Student: The target is the alpha subunit of DNA-directed RNA polymerase from Pirellulales, possibly just one domain of it.

Its sequence is MSRIPLNQVELANQGMKDRLEMSTAEIGLAVRTTNCLEERGIFTVNDLLHCTREDLLSISNFGEKTLEEVYKSLEKIGFCRPVRPGRPR

The starting design, a 64-residue minibinder, is PETWMLILSPNTAIVMEGDNVYLVVFDENGEPLIEILEGPEDEEEVSEEDYEFVKSIGEQYLQQ

In silico complex, binder last:
């Protein structure tokens, strides 16, 4: 099949990198939520994406409601968590 | 490893799974064009299993 044009690949890659470098404070999280994340060493979107659901829920004062806040804020900048077909979550 | 998808436009997304990063673009004919942005250097082509995974995600979340 045809390959993707190089300029389109470069734009996509830059768009991803720009978003990954955003701080947790820039994506609209409550100050309390940001403080919880920073205390665990989580400062950027990239850091967040490397955390499992369980990692985040292990944070003090960080429950399901706060987790939903984080995921909704990530969704606002384009990130979602797809389900891999045929594999358990 | 967590799987994430970054939706960049109605026909363009990036799928991130572990150390592998894929770019998915649907062309004007509705065909998915998939390219590896990051991953094992000794694999130049997307495996059939990974292609079907990325294609299914793209079909599920993007407008063709």
């Amino acid at each position: 099949m045809s390959r993707i044009p190089l300029n389109q690949v470069e734009l996509a890659n830059q768009g991803m990198k720009d978003r990954l470098e955003m701080s947790t404070a820039e994506i609209g999280l409550a100050v309390r939520t940001t403080n919880c994340l920073e205390e665990r060493g989580i400062f950027t979107v990239n850091d967040l994406l490397h955390c499992t659901r369980e990692d985040l829920l292990s944070i003090s004062n960080f429950g399901e409601k706060t987790l939903e806040e984080v995921y909704k804020s990530l969704e606002k900048i384009g990130f979602c968590r797809p389900v891999r077909p045929g594999r358990p979550r | 490893p967590e799987t994430w998808m970054l939706i960049l436009s109605p026909n363009t997304a990036i799928v991130m799974e572990g150390d592998n990063v894929y770019l998915v673009v649907f062309d004007e004919n509705g065909e998915p064009l998939i390219e590896i942005l990051e991953g094992p250097e000794d694999e130049e082509e997307v495996s059939e299993e990974d292609y079907e995974f990325v294609k299914s995600i793209g079909e599920q979340y993007l407008q063709q």

Where does it sit?

Tutor: Its first strand runs along the target's Gly78 to Pro82 loop. Its sheet also covers the target's Ile4, Val9, Ala12 and Met16, while its helix faces the arginine-rich tail. Every structure and binding effect here is computed, not measured. Each round tests binder replacements against the incumbent, the best design so far.

Student: Would Met5Ile + Leu33Glu be preferred over the starting design?

Tutor: No, neither is predicted to bind better. Ile5 keeps the backbone hydrogen bond to target Cys80 and the packing on Pro82, but stops packing on Cys80. Glu33 adds a salt bridge to target Arg3, while the binder loses one elsewhere overall. The start remains the incumbent.

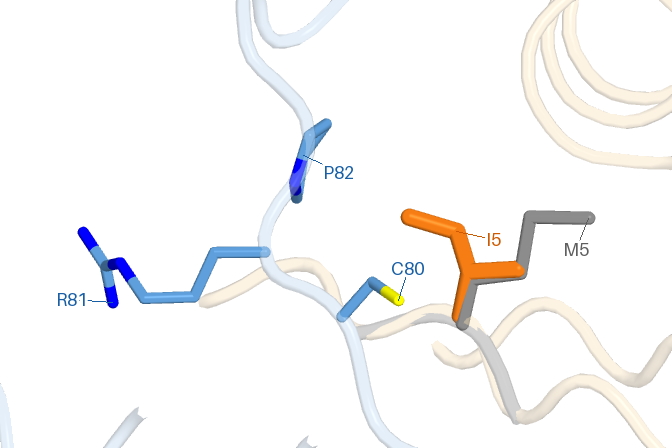
Met5Ile near target Cys80, Arg81 and Pro82, with the old side chain gray, the new one orange and target residues blue. These views use one predicted model apiece and draw its polar contacts as dashes; the text counts only contacts that most of the models share.

Student: Is Glu2Pro + Glu17Asp a gain or a loss?

Tutor: A predicted gain, and both carry forward. In its loop, Pro2 gives up a salt bridge to target Arg81 but extends its packing from Thr52 to His50 and Cys51. The shorter Asp17, on strand two, pairs with target Arg87 instead of Arg84. Proline's rigid ring may suit that spot, though either replacement could be responsible.

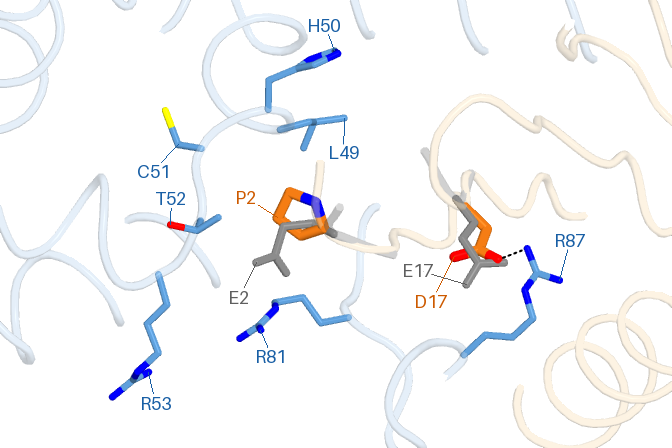
Glu2Pro and Glu17Asp with target His50, Cys51, Thr52, Arg81 and Arg87.

Student: Is Pro1Ser + Met5Ile going to bind worse?

Tutor: No, better in the model, so this becomes the incumbent. Ser1 only grazes target His50, where proline packed. Ile5 keeps its backbone bond to target Cys80 and shifts its packing to Pro82. Isoleucine's branched side chain favors strands, but it brought no gain alongside Leu33Glu, so the credit is uncertain.

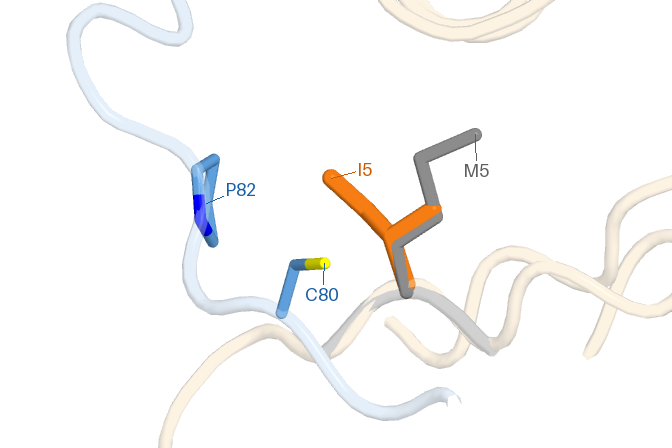
Met5Ile beside target Cys80 and Pro82.

Student: How would you classify the effect of Leu8Lys + Tyr61Asn on binding?

Tutor: Decreased, by prediction. On strand one, Lys8 loses leucine's packing on target Ala12 and brings a positive charge near Arg19, probably a repulsive pairing. In the helix, Asn61 retains tyrosine's contacts with target Pro82 and the Val83 backbone.

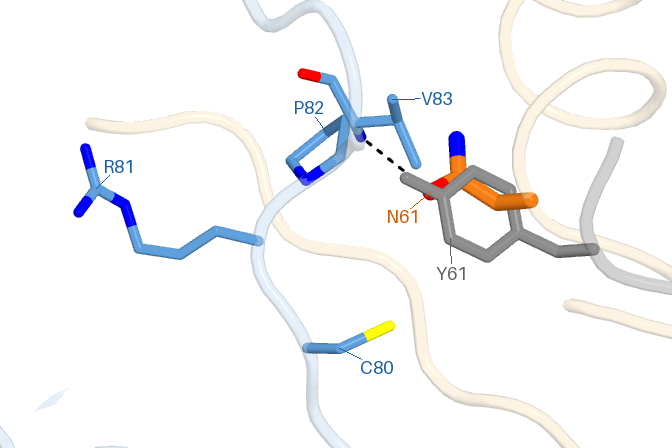
Tyr61Asn beside the target's Cys80 to Val83 stretch.

Student: How does Leu6Lys + Met16Phe look?

Tutor: Very poor; predicted binding deteriorates sharply. Leu6 lay against target Met16, Arg19, Gly78 and Phe79. Lysine bonds to the target's Ile77 backbone, but leaves Met16 and sets its charge near Arg19. The binder's Ile7 also loses its backbone bond to target Gly78. The binder's Phe16 adds contact with target Phe79, so I suspect the disturbed first strand.

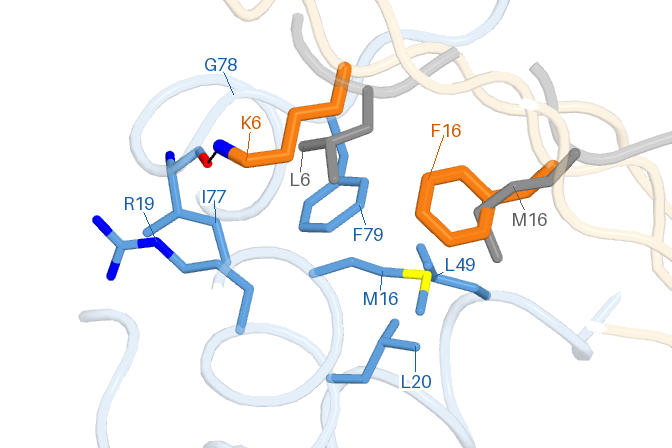
Leu6Lys and Met16Phe among target Met16, Arg19, Leu20, Leu49 and Phe79.

Student: Would Ile7Gln + Tyr61Lys be preferred over the incumbent?

Tutor: No, the incumbent is expected to bind better. Gln7 preserves the backbone bond to target Gly78. Lys61 packs on target Cys80, but gives up tyrosine's contact with Pro82 and its hydrogen bond to Val83. Another positive charge may also be unwelcome near this basic tail.

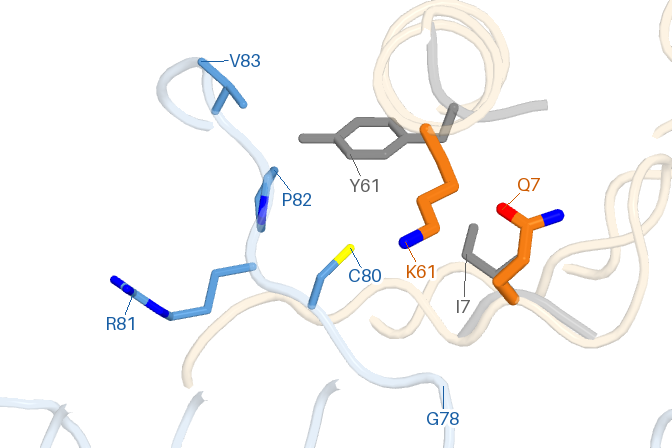
Ile7Gln and Tyr61Lys with target Gly78 and Cys80 to Val83.

Student: Gain or loss for Ser1Gln + Trp4Val?

Tutor: A large predicted loss. Position 1 only brushes target His50 either way. Trp4, however, hydrogen-bonds to the target's Leu49 backbone and packs against Leu49, Tyr71, Leu74, Phe79, Cys80 and Arg81. Valine reaches only Leu49 and Phe79, and its side chain cannot donate that bond. An underfilled pocket is the likely cause.

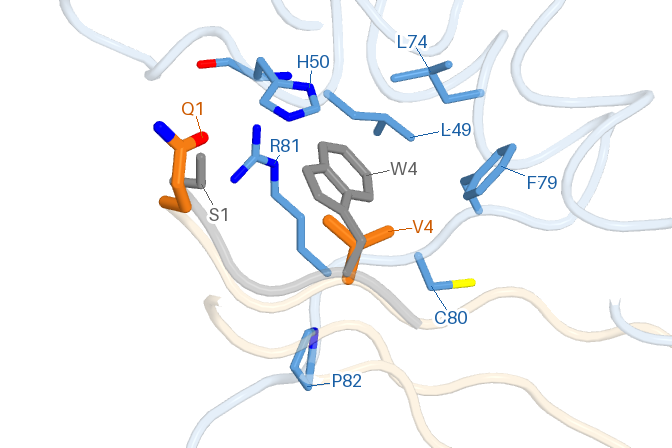
Trp4Val and Ser1Gln with target Leu49, His50, Leu74 and Phe79.

Student: Will Leu6Met + Glu49Asp bind worse?

Tutor: Yes, worse in the prediction. Met6 still meets target Met16, Arg19 and Phe79, but no longer Gly78. In the helix, Asp49 loses a faint contact with target Arg89. These are small changes; perhaps flexible methionine fits less snugly than leucine.

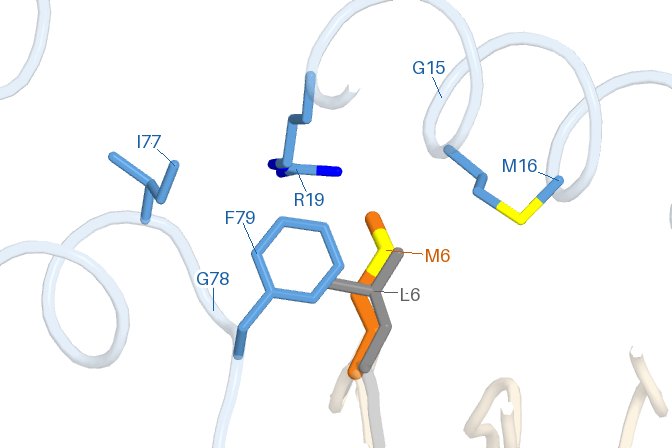
Leu6Met near target Met16, Arg19, Gly78 and Phe79.

Student: Does Glu35Phe + Glu38Trp increase binding, decrease it or leave it unchanged?

Tutor: The model says it decreases. On strand four, Glu35 packed on target Ile4 and bonded to its backbone, while Glu38 formed a salt bridge with target Lys17. Neither aromatic ring finds a steady contact, so their bulk apparently offers nothing in return.

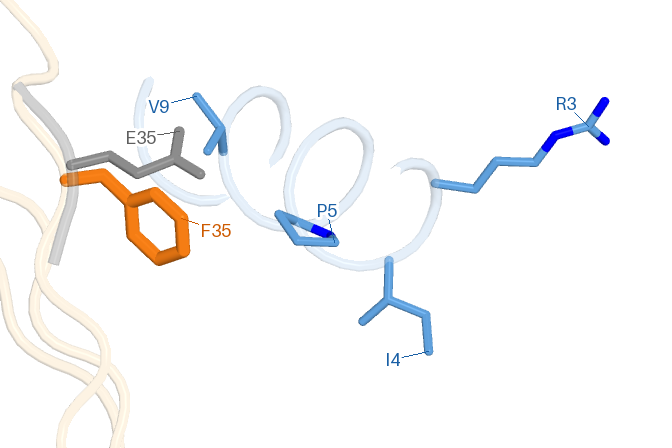
Glu35Phe near target Arg3, Ile4, Pro5 and Val9.

Student: How does Glu38Arg + Asp50Leu look?

Tutor: Unremarkable, with predicted binding about unchanged, so the incumbent stays. Arg38 loses the bridge to target Lys17, and Leu50, in the helix, packs on target Arg87 instead of pairing with its charge. Neither salt bridge seems essential.

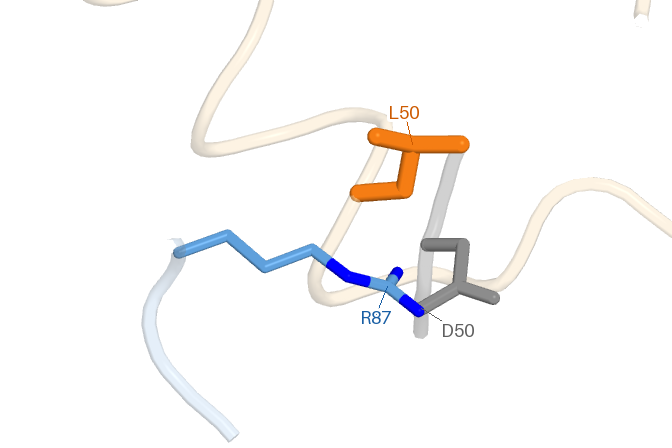
Asp50Leu beside target Arg87.

Student: Would Leu6Phe + Leu33Asn beat the incumbent?

Tutor: No, the incumbent keeps the computed advantage. Phe6 retains leucine's partners and adds target Gly15, while Asn33, on strand four, keeps target Ile4 but loses Ser2. The ring may fit awkwardly, or the polar asparagine may cover Ile4 poorly. Touching more residues need not mean fitting better.

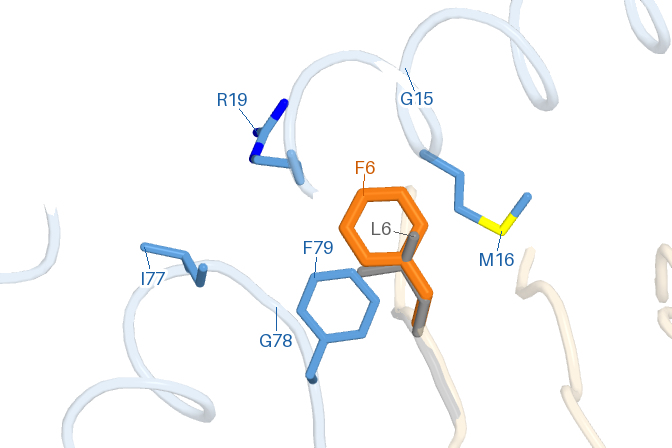
Leu6Phe among target Gly15, Met16, Arg19, Gly78 and Phe79.

Student: Is Thr3Trp + Asp17Trp a gain or a loss?

Tutor: Seemingly neither; the prediction is a wash, and nothing carries forward. Trp3 extends the loop's contact from target Pro82 to Pro85 and Gly86. Trp17 trades the salt bridge with target Arg87 for packing on Arg89. The tail may be too mobile to reward extra coverage.

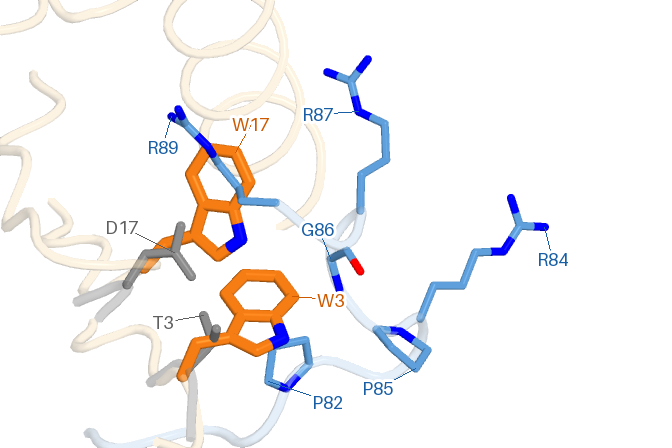
Thr3Trp and Asp17Trp along the target's tail, from Pro82 to Arg89.

Student: Is Glu35Gln + Tyr51Trp going to bind worse?

Tutor: No, it is predicted to bind better and becomes the incumbent. Gln35 loses the bond to the target's Ile4 backbone and only skims Ile4 and Val9. Helix position 51 has no steady target contact before or after. Elsewhere, binder Pro2, Thr3 and Met16 pick up target Arg89, Arg84 and Phe79, respectively, but the replacements' own contacts don't explain the gain.

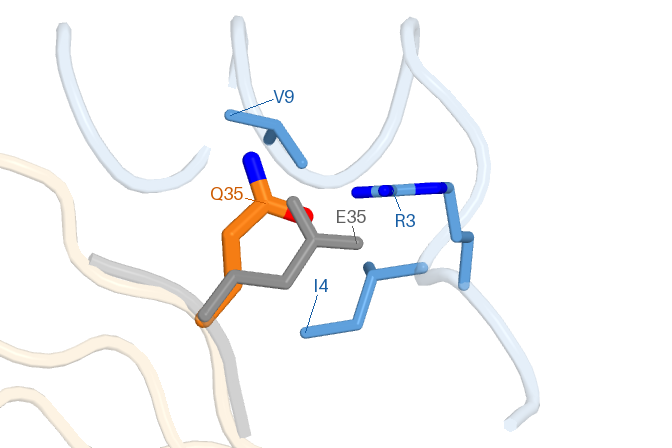
Glu35Gln near target Arg3, Ile4 and Val9.

Student: How would you classify Leu37Val + Glu49Ile?

Tutor: Predicted binding is essentially unchanged, so the incumbent stands. On strand four, Val37 packs on target Asn13, which leucine only grazed. Ile49 loses a marginal contact with target Arg84. Both positions are peripheral, which may explain the tolerance.

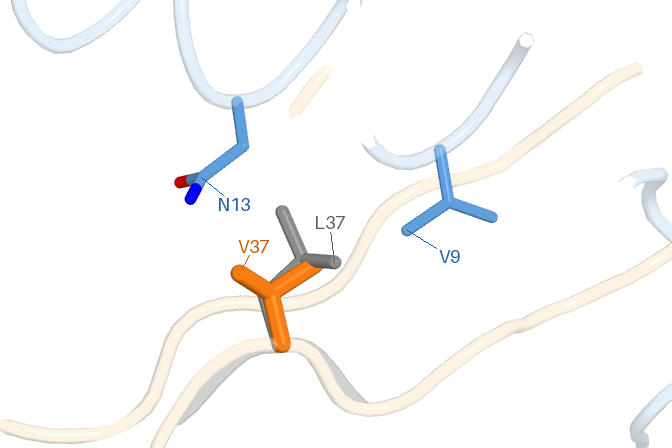
Leu37Val near target Val9 and Asn13.

Student: How does Ile7Leu + Tyr61Asn look?

Tutor: Very poor, with a steep fall in modelled binding. Leu7 keeps the backbone bond to target Gly78 and adds packing on Cys80, where Tyr61 had rested. Asn61 makes only glancing contact with that loop. All three pairs replacing Tyr61 have lost, suggesting its ring matters, though two also replaced Ile7.

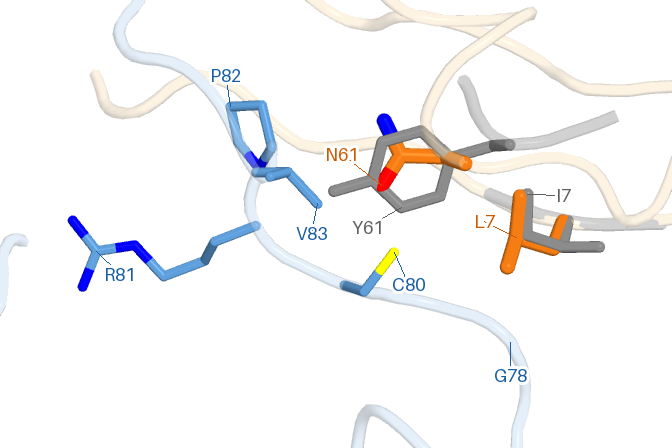
Ile7Leu and Tyr61Asn with target Gly78 and Cys80 to Val83.

Student: Would Leu8Ala + Glu38Gly be preferred?

Tutor: No, the incumbent is predicted to bind far better. Ala8 no longer reaches target Ala12, a contact that lysine also lost. Position 38 has no steady target contact in either design, but glycine could loosen strand four, so both replacements are suspects.

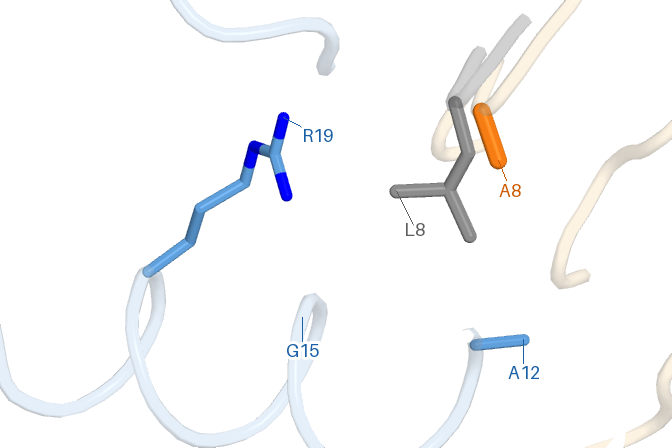
Leu8Ala near target Ala12, Gly15 and Arg19.

Student: Gain or loss for Gly18Ala + Leu37Arg?

Tutor: A heavy loss, as computed. Ala18 drops a faint contact with target Arg87, while Arg37 bonds to target Asn13 and packs on Asn13 and Met16. Those new contacts don't explain the outcome. The binder's loop may need glycine's flexibility, or arginine may sit badly against the hydrophobic methionine.

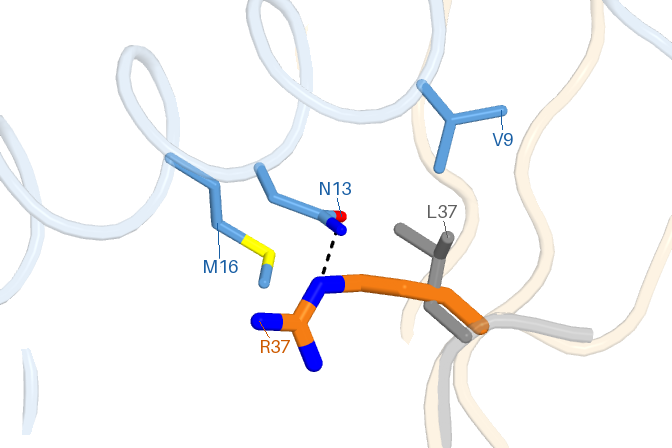
Leu37Arg beside target Val9, Asn13 and Met16.

Student: Will Tyr22Phe + Leu33Glu bind worse?

Tutor: No, about equally in the model, so it is not adopted. Position 22, on strand three, has no steady target contact either way. Glu33 packs on target Ser2 and Ile4 as leucine did, suggesting its carbon stem can do the same job.

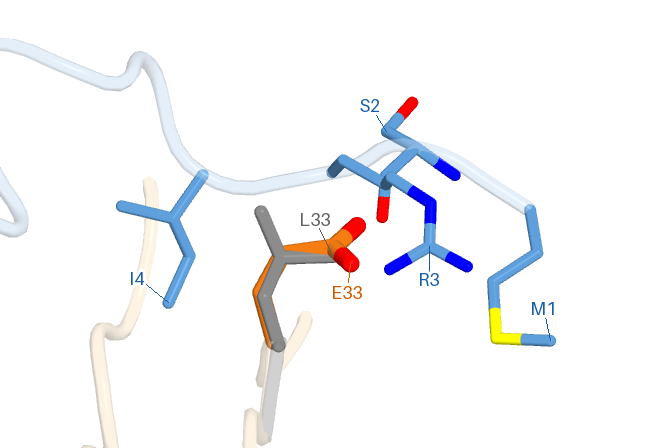
Leu33Glu beside the target's Met1 to Ile4 stretch.

Student: Which design is best overall?

Tutor: The one from round thirteen, carrying Pro1Ser + Glu2Pro + Met5Ile + Glu17Asp + Glu35Gln + Tyr51Trp. It is predicted to bind far better than the start, with a confidently modelled interface.

Its sequence is SPTWILILSPNTAIVMDGDNVYLVVFDENGEPLIQILEGPEDEEEVSEEDWEFVKSIGEQYLQQ

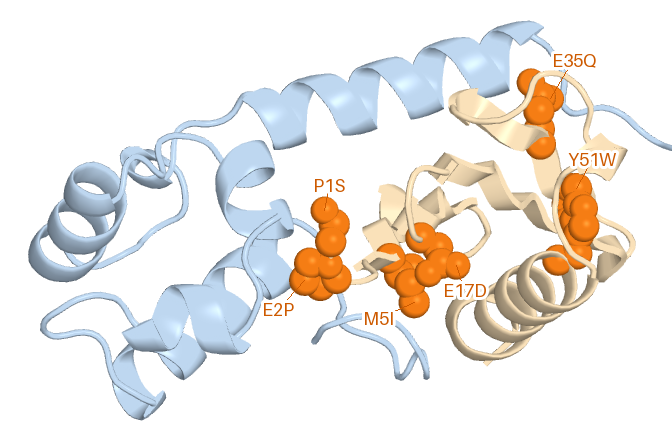
The final complex, with the target pale blue, the binder pale orange and side chains that differ from the start as orange spheres.

Student: What does this target want from a binder?

Tutor: The predictions favor a first strand bonded through the backbone of positions 5 and 7 to target Cys80 and Gly78. Its side chains should be hydrophobic: a large tryptophan at 4, isoleucines at 5 and 7, and leucines at 6 and 8. Binder Ile14, Met16, Val21, Leu23 and Val25, most never varied, extend that nonpolar face.

Around this core, the favored design has Pro2 against target His50 to Thr52, Tyr61 on target Cys80, and Asp17 and Asp50 facing the tail's arginines, although those acids appear replaceable.

Since replacements came in pairs, individual blame is an inference. Still, the predictions argue against shrinking Trp4 or Leu8, swapping out Leu6 or Tyr61, placing lysine near target Arg19, and counting on extra bulk to improve the fit.